# Shaping a nanobody against enoyl-CoA hydratase

The target, enoyl-CoA hydratase: MTVAAHGPVTVIGLNRPDVRNAVDRPTAQALADAFRAFDADSEASVAVLHGEHGTFCAGADLKAIASDEGNRVAADGDGPMGPTRLRLGKPVIAALTGHAVAGGLELALWADLRVAEESAVMGVFCRRWGVPLIDGGTVRLPRLIGTSRAMDLVLTGRPVSAAEALDIGLVNRVVPDGTALTAAIELATEISRFPQECMRRDRLSLLEQEGLGEEAAIRNEYDHGLVSLQAGAVAGAARFADGAGRHGSFGSAQTTEQTTEQTTEETGR

The starting nanobody, numbered sequentially rather than by an antibody scheme: QVQLQESGGGLVQAGGSLRLSCAASGSSIIDFDITWYRQAPGKQREWVATMYGGDWLMYASSVEGRFTLSRDNAKNTVYLQMNSLKPEDTAVYYCNLAFGIAGYWGQGTQVTVSS

Co-folded model of the target and the binder:
């Protein structure tokens, strides 16, 4: 497993090519610890999870299933794949190359966004050998693609192409082969340039609403929004104290707003 | 333990056909996902086609409609039928068998398509 910083982006890579980047117990522990460290790092804004050597992840390392050396399977604590039960305060992008299957699909589903290469394949491949989805697959998959499509994938274990995955909402971007990591880092870098408190609060509101009725969900959204507005008020007060608000105007700072798509972000140095 | 032997490559004119074979020993192919890759000189390895368990077939857009995967379980052999060959199909073709986390590669067979 590898960890590298690209400015505000933490890149975490699976590097077990001999086993198609399968996750064993030490690797699951290392992944969970790396994402906890990322979440706690004040210099890190977005993480990218990828697999090295042409595949994302083939799932749990099955060679130890019949022994006490298998992945940790318990009702509490970390998931068998490691980070899949973590609730981070910061976003994660999965860069999908080759296969993201079984527990590897569950790692990809745990991320907030998925950037897939044209030849990437997803699936519940553990169907074929009776290893269950226990890293959130039956919970998260229907939230992305609906129950009917999720049931088809769960029951049949069939492969899903990147093109189909984009069409049904399983992935957010499809890119040329060889470019998923670069594209994910570019997307992470763009997200890192936005006001982080507001972005992180909107993300939490979006994730938390799944367990709430609409009225409670709207209240929860408001509570997160107040924190963001208070952070904005502090920033506004600081800009006003520095003279940015003299004569009742927000000088040139309003004309270079930094909350938009890549084509409007070019004015910052 | 598992060994793969590709064969059936060679020189062919554009518009022609070849059938590649991948013979396995040391294990049955019946449970494997079976993939063909190709690599032209100076280029990255390119996915061509995969047969998943349950006989699900996927093809790269560049070969769809021209190439057909099949298998003969009794001979423990996988086939790639390549029709309407083009010069851009020139590459070394590799067979890959995968099951769960296990993966096995052949040594490759050269396909050359002359214009």
């Amino acid at each position: 497993m590898t960890v590298a910083a690209h400015g505000p982006v933490t890149v975490i890579g699976l590097n077990r090519p001999d086993v198609r980047n399968a996750v064993d117990r030490p690797t699951a522990q290392a992944l969970a610890d790396a994402f906890r460290a990322f979440d706690a790092d004040s210099e890190a804004s977005v993480a990218v999870l990828h697999g090295e050597h042409g595949t994302f992840c083939a799932g749990a390392d099955l060679k130890a299933i019949a022994s006490d050396e298998g992945n940790r399977v318990a009702a509490d604590g970390d998931g068998p794949m490691g980070p899949t039960r973590l609730r981070l305060g910061k976003p994660v992008i999965a860069a999908l190359t080759g296969h993201a299957v079984a527990g590897g699909l569950e790692l990809a589903l745990w991320a907030d966004l998925r950037v897939a290469e044209e030849s990437a394949v997803m699936g519940v491949f553990c169907r074929r050998w009776g290893v269950p989805l226990i890293d959130g697959g039956t919970v998260r998959l229907p939230r992305l693609i609906g129950t009917s499509r999720a049931m088809d994938l769960v029951l049949t274990g069939r492969p899903v192409s990147a093109a189909e995955a984009l069409d049904i909402g399983l992935v957010n971007r499809v890119v040329p082969d060889g470019t998923a990591l670069t594209a994910a880092i570019e997307l992470a870098t763009e997200i890192s340039r936005f006001p982080q408190e507001c972005m992180r609060r909107d993300r939490l509101s979006l994730l938390e609403q799944e367990g709430l009725g609409e009225e409670a969900a709207i209240r929860n959204e408001y509570d997160h929004g107040l924190v963001s507005l208070q952070a904005g008020a502090v920033a506004g007060a600081a800009r006003f104290a520095d003279g940015a608000g003299r004569h009742g105007s927000f000088g040139s700072a309003q004309t270079t707003e930094q909350t938009t798509e890549q084509t409007t972000e070019e004015t910052g140095r | 333990q598992v060994q793969l032997q590709e064969s059936g490559g060679g020189l062919v004119q554009a518009g022609g056909s070849l059938r590649l074979s991948c013979a396995a020993s040391g294990s049955s192919i019946i449970d494997f996902d079976i993939t063909w890759y190709r690599q032209a000189p100076g280029k990255q390895r390119e996915w061509v086609a995969t047969m998943y368990g349950g006989d699900w077939l996927m093809y790269a857009s560049s070969v769809e409609g021209r190439f057909t995967l099949s298998r003969d379980n009794a001979k423990n052999t996988v086939y790639l039928q390549m029709n309407s060959l083009k010069p851009e199909d020139t590459a070394v073709y590799y067979c890959n068998l995968a099951f769960g986390i296990a993966g096995y590669w052949g040594q490759g067979t050269q396909v050359t398509v002359s214009s």

All structures and changes in binding described here are predictions, not measurements.

## CDR3 at the target's Trp129

The first variant makes two swaps in the binder's CDR3 loop, F99L and G100S, and ranks about the same as the start. Leu99 rests against the target's Trp129, as Phe99 does. Ser100 keeps glycine's backbone hydrogen bond to target Arg20 and also touches Trp129. The pair brings no net gain, so the start remains the running best.

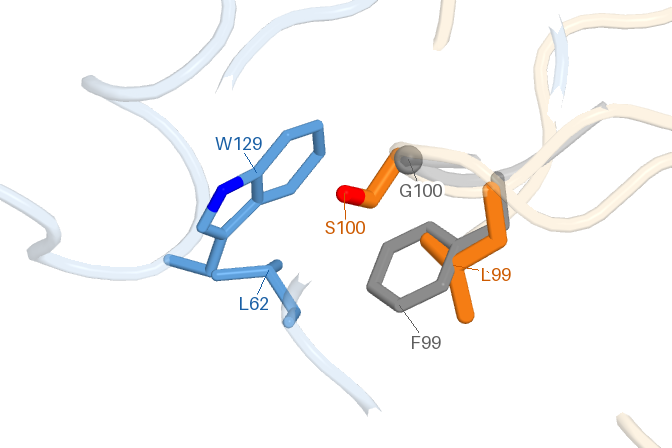
F99L and G100S near target Leu62 and Trp129, with old side chains in gray, new ones in orange and target residues in blue. Only one of the repeated predictions is pictured each time, with dashes for its possible hydrogen bonds; the text goes by what most predictions agree on, which may be fewer bonds.

## CDR1 and CDR2 around the target's Arg128 and Pro159

With D33T in CDR1 and M58Y in CDR2, the design ranks far worse. In the running best, binder Asp33 forms a salt bridge with target Arg128, and Met58 lies along the target's Pro159, Val160 and Ser161. The variant cannot be placed reliably on the target, but neutral threonine could not keep that charge pair.

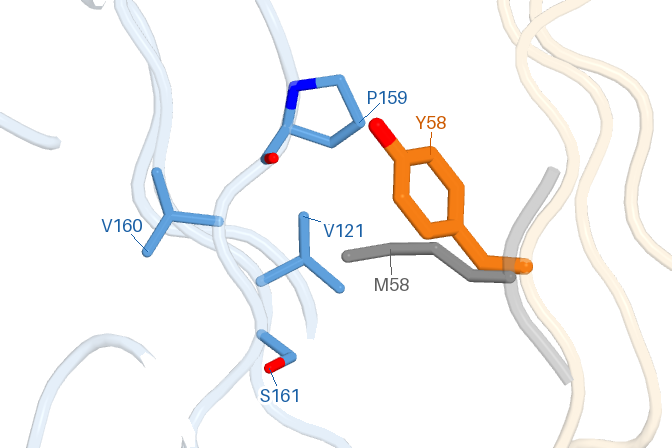
M58Y, laid onto the earlier design's pose, beside target Val121, Pro159, Val160 and Ser161.

M58Y alone ranks worse. Tyrosine keeps contact with target Pro159 and Ser161 and adds a hydrogen bond to the Pro159 backbone, but leaves Val160. Its rigid ring may fit less comfortably than flexible methionine. The drop is smaller than with both swaps, suggesting that D33T does harm of its own.

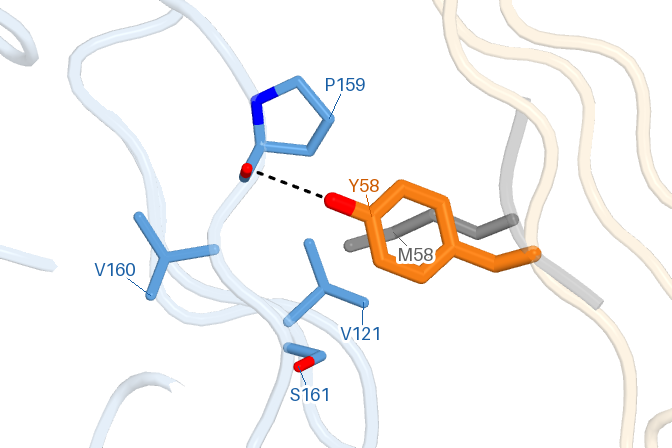
M58Y beside target Val121, Pro159, Val160 and Ser161.

Y52F, in CDR2, ranks far worse. Binder Tyr52 sets its ring against target Val121, Phe125 and Pro159 and hydrogen-bonds to His99. Phenylalanine lacks only the hydroxyl, yet yields no dependable model of the complex, so that bond probably helps anchor the loop.

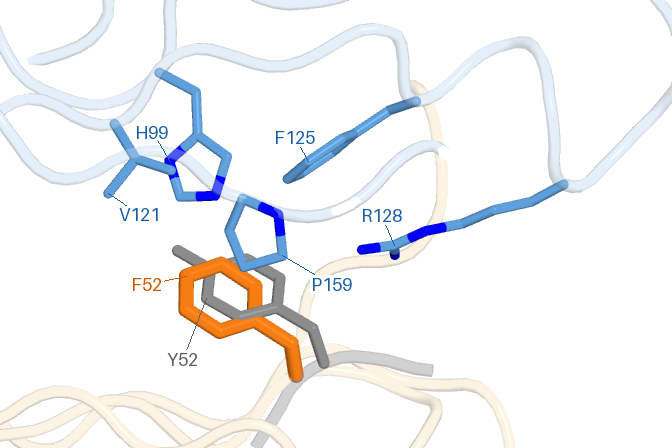
Y52F among target His99, Val121, Phe125, Arg128 and Pro159.

## Along the target's loops and helices

Pairing M58N with F99V gives a variant that ranks worse, and its placement is uncertain. Asparagine offers less nonpolar surface to the target's Pro159 loop, and valine has less reach toward target Trp129. Either swap could be responsible.

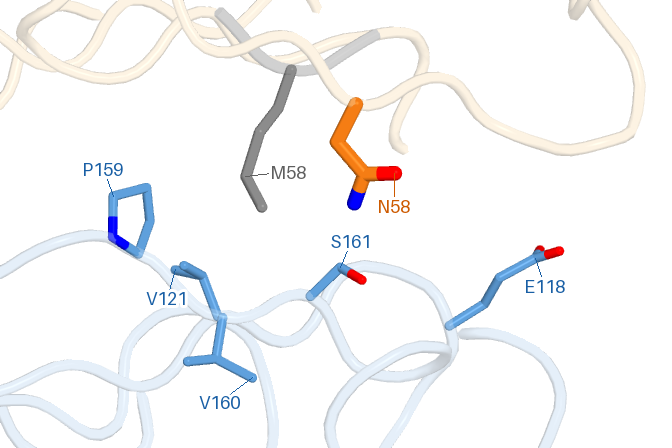
M58N near target Glu118, Val121, Pro159, Val160 and Ser161.

F99Y ranks about level with the running best and is not kept. Tyrosine meets target Trp129 just as phenylalanine does, and the extra hydroxyl appears to matter little here.

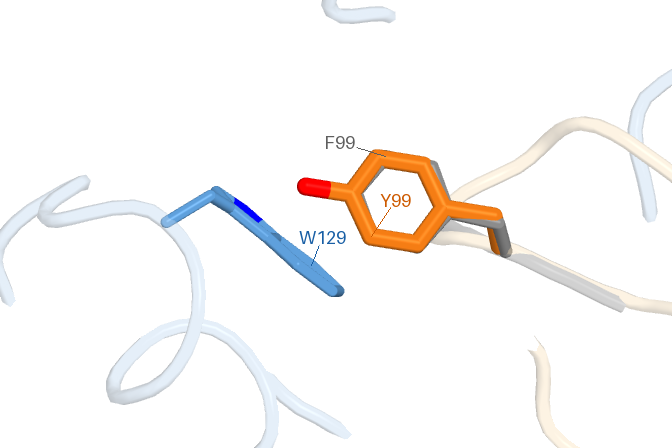
F99Y beside target Trp129.

The CDR3 swap I101F ranks worse. Binder Ile101 sits against target Val19, Ala22 and Asp61, and phenylalanine keeps these while adding Ala60 and Leu62. The contacts do not explain the drop: touching more of the target is no guarantee of a better design.

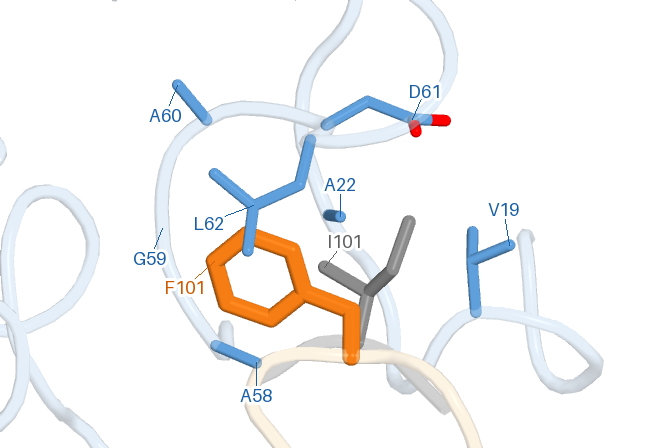
I101F among target Val19, Ala22, Ala60, Asp61 and Leu62.

Together, D33F, G53Y and I101W rank far worse, with no trustworthy binding geometry. The binder loses the charge that pairs with target Arg128 and gains large rings in place of CDR2's Gly53, which only grazes that arginine, and Ile101. Lost attraction and crowding are both plausible causes.

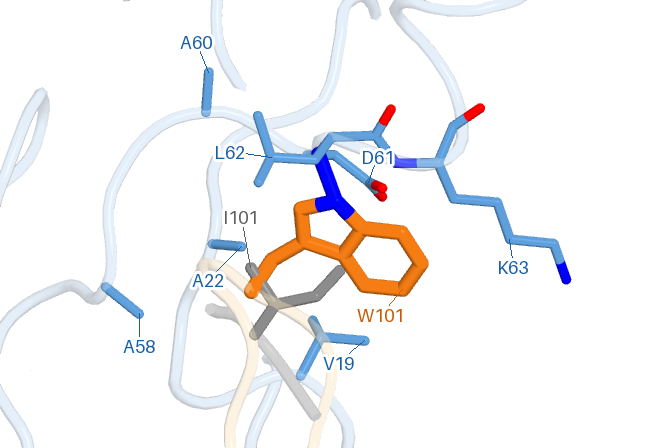
I101W near target Val19, Ala22, Asp61, Leu62 and Lys63.

With F99G, the design ranks far worse, and its position on the target is unresolved. Glycine removes the side chain that covers target Trp129 and may also loosen CDR3. Since tyrosine is tolerated, as is leucine alongside G100S, position 99 seems to need hydrophobic bulk more than a particular ring.

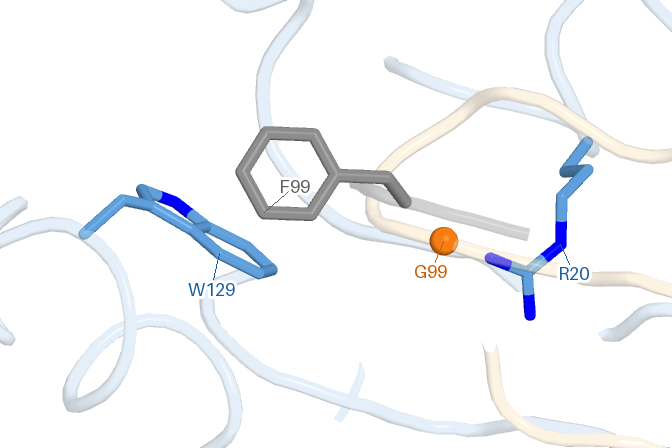
F99G with target Arg20 and Trp129.

A variant carrying D33Q, G53L and A98L ranks far worse. Glutamine is polar but cannot form the salt bridge to target Arg128. The leucines replace binder Gly53 and Ala98, small residues that just brush target Arg128 and Arg20 respectively. No reliable complex emerges, and the three effects cannot be separated.

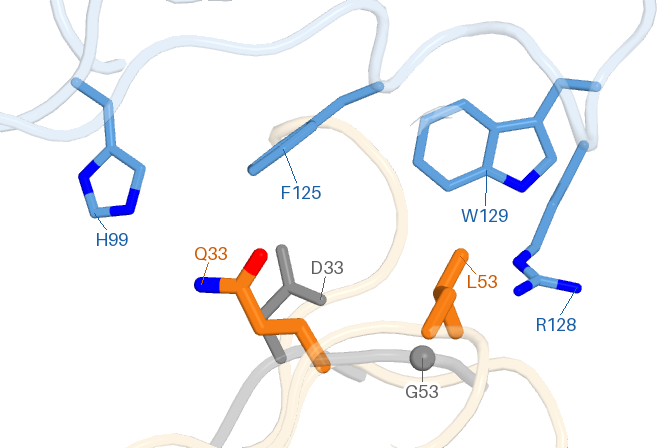
G53L and D33Q near target His99, Phe125, Arg128 and Trp129.

Changing CDR2 with Y52S, W56Y and M58W ranks far worse and leaves the new contacts unknown. Serine is probably too short to replace Tyr52 at target His99. Binder Trp56, which lies against target Arg158 and Pro159, gives way to a smaller ring, while position 58 grows bulkier. All three swaps alter residues that surround target Pro159.

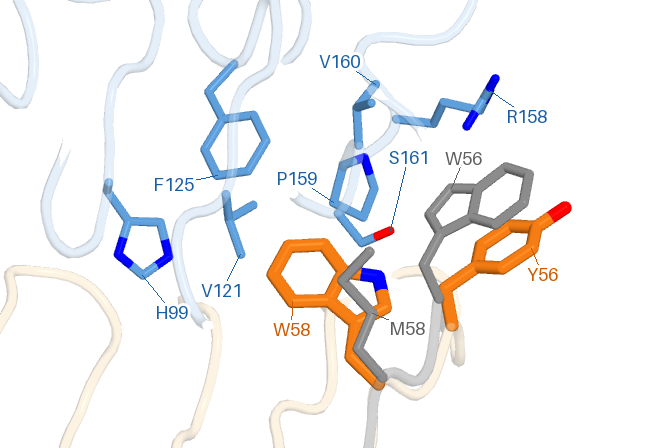
M58W and W56Y, laid onto the earlier design's pose, near target Arg158, Pro159, Val160 and Ser161.

The combination of D33I, Y52N and G100N ranks worse. It removes the binder's acid at target Arg128 and its tyrosine at His99, which may be enough to explain the loss. Asn100 could in principle keep the backbone bond to target Arg20, but the model is too uncertain to tell.

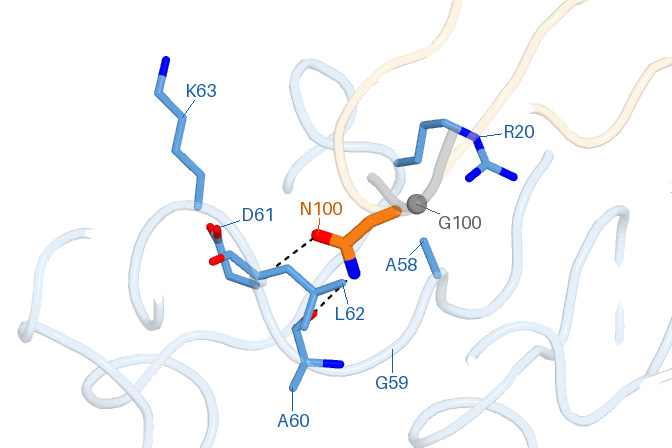
G100N near target Arg20 and the stretch from Ala58 to Lys63.

## Around the target's Arg20 and Leu62

G103E, in CDR3, ranks better. Binder Gly103 has no consistent contact with the target, whereas Glu103 lies against target Arg20. Opposite charges plausibly help, although no salt bridge is modelled. This variant becomes the running best.

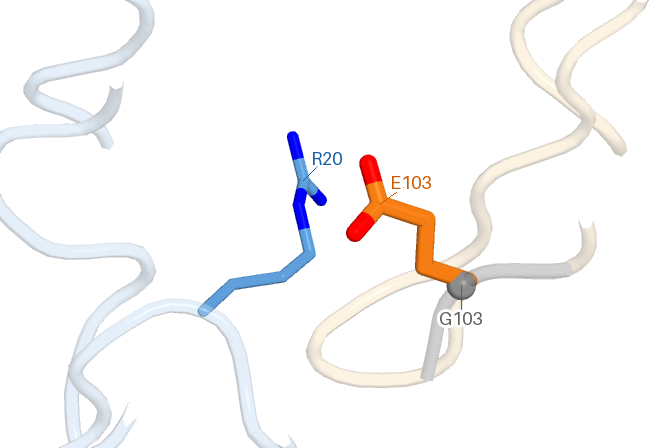
G103E beside target Arg20.

Adding G53T, G100S and I101M gives a design that ranks better. Where glycine hardly meets target Arg128, Thr53 rests against it and forms a hydrogen bond. Ser100 keeps the backbone bond to target Arg20 and adds Trp129. Met101 retains isoleucine's partners and extends to target Leu62 and Lys63, perhaps because a flexible chain can follow this surface. No single swap can take the credit, and all three join G103E in the running best.

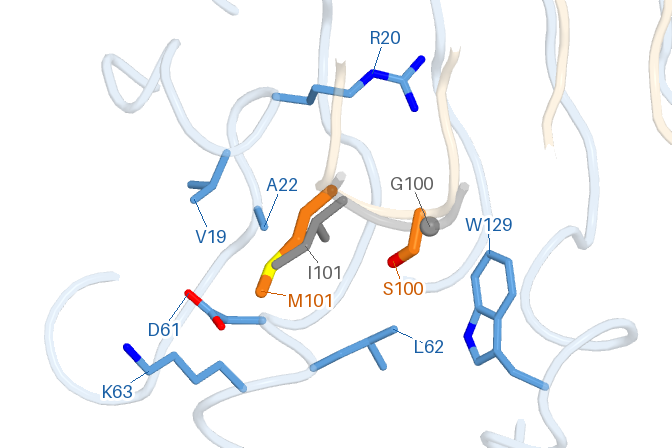
I101M and G100S among target Val19, Arg20, Ala22, Asp61, Leu62, Lys63 and Trp129.

## Across CDR2 and CDR3

T53S, W56L and S100L together rank far worse than this running best. Ser53 loses threonine's hold on target Arg128, Leu56 keeps Pro159 but leaves Arg158, and Leu100 adds Phe125 to serine's contacts.

The whole binder also shifts. Its Asp33 trades the Arg128 salt bridge for a hydrogen bond to target His99, its Tyr52 loses His99, and its Phe99 picks up target Phe125. The new contacts apparently cannot make up for the disrupted polar ones.

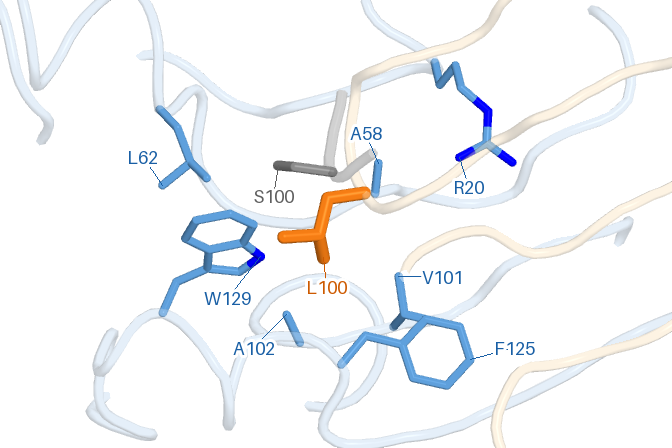
S100L near target Arg20, Leu62, Phe125 and Trp129.

The variant with M58R and S100F ranks far worse. Arg58 hydrogen-bonds to the backbone of target Glu118 and keeps Ser161, but gives up Pro159 and Val160. Phe100 keeps serine's contacts and reaches target Leu62. Binder Tyr52, though unchanged, again loses its bond to target His99. Both variants with a large hydrophobic residue at 100 show this loss, hinting that bulk there is disruptive, although neither isolates it.

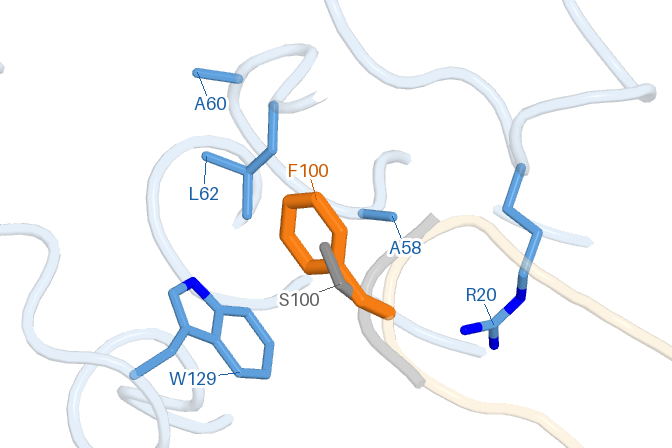
S100F among target Arg20, Ala58, Ala60, Leu62 and Trp129.

With M58L and A102W, the design ranks better, and both swaps are kept. Of methionine's target partners, Leu58 retains only Ser161. In CDR3, Ala102 scarcely reaches target Arg20, whereas Trp102 lies against Leu62 and Lys63 in a target helix. A broad ring suits leucine and the hydrocarbon part of lysine, making this a plausible source of the gain, but neither swap is tried alone.

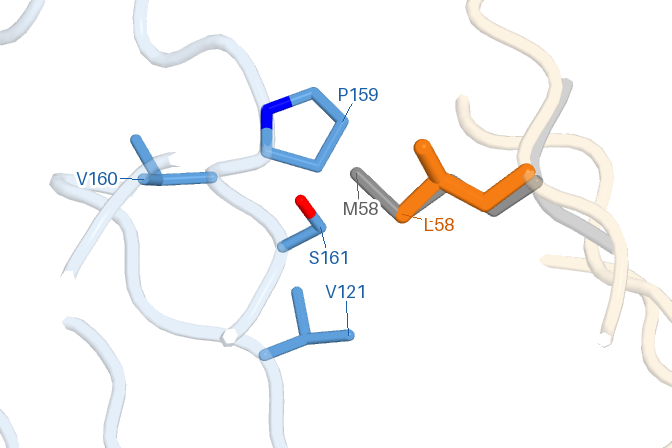
M58L beside target Val121, Pro159, Val160 and Ser161.

## The whole interface

The best design overall carries G53T, M58L, G100S, I101M, A102W and G103E. It ranks far better than the start, and its interface is predicted with confidence.

Its sequence: QVQLQESGGGLVQAGGSLRLSCAASGSSIIDFDITWYRQAPGKQREWVATMYTGDWLLYASSVEGRFTLSRDNAKNTVYLQMNSLKPEDTAVYYCNLAFSMWEYWGQGTQVTVSS

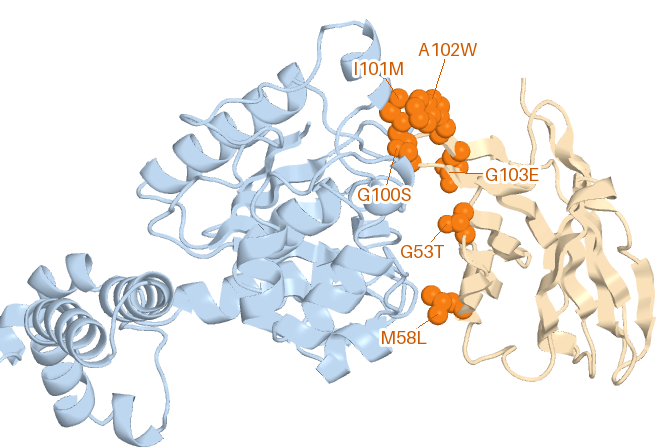
The final complex, with the target in pale blue, the binder in pale orange and side chains that differ from the start as orange spheres.

The predictions favor a binder that keeps Tyr52, hydroxyl included, at target His99 and a sizeable hydrophobic or aromatic residue at 99 against target Trp129. Single swaps support both. Less direct evidence favors the negative charge of Asp33 at target Arg128 and the broad ring of Trp56 over target Arg158 and Pro159. Framework Trp47 touches target Ser119 but is never varied.

Around this core, every gain in predicted binding includes a glycine or alanine replaced by a side chain that reaches the target. Glu103 beside target Arg20 helps on its own. Favored in combination are small, polar Thr53 and Ser100, aliphatic Leu58, and flexible Met101 with aromatic Trp102 over target Leu62 and Lys63.

The predictions disfavor phenylalanine at binder positions 52 or 101, tyrosine at 58 and glycine at 99. They also disfavor combinations that neutralize Asp33 or put large side chains at 53 or 100, and added contacts that come at the expense of the bonds to target His99 and Arg128.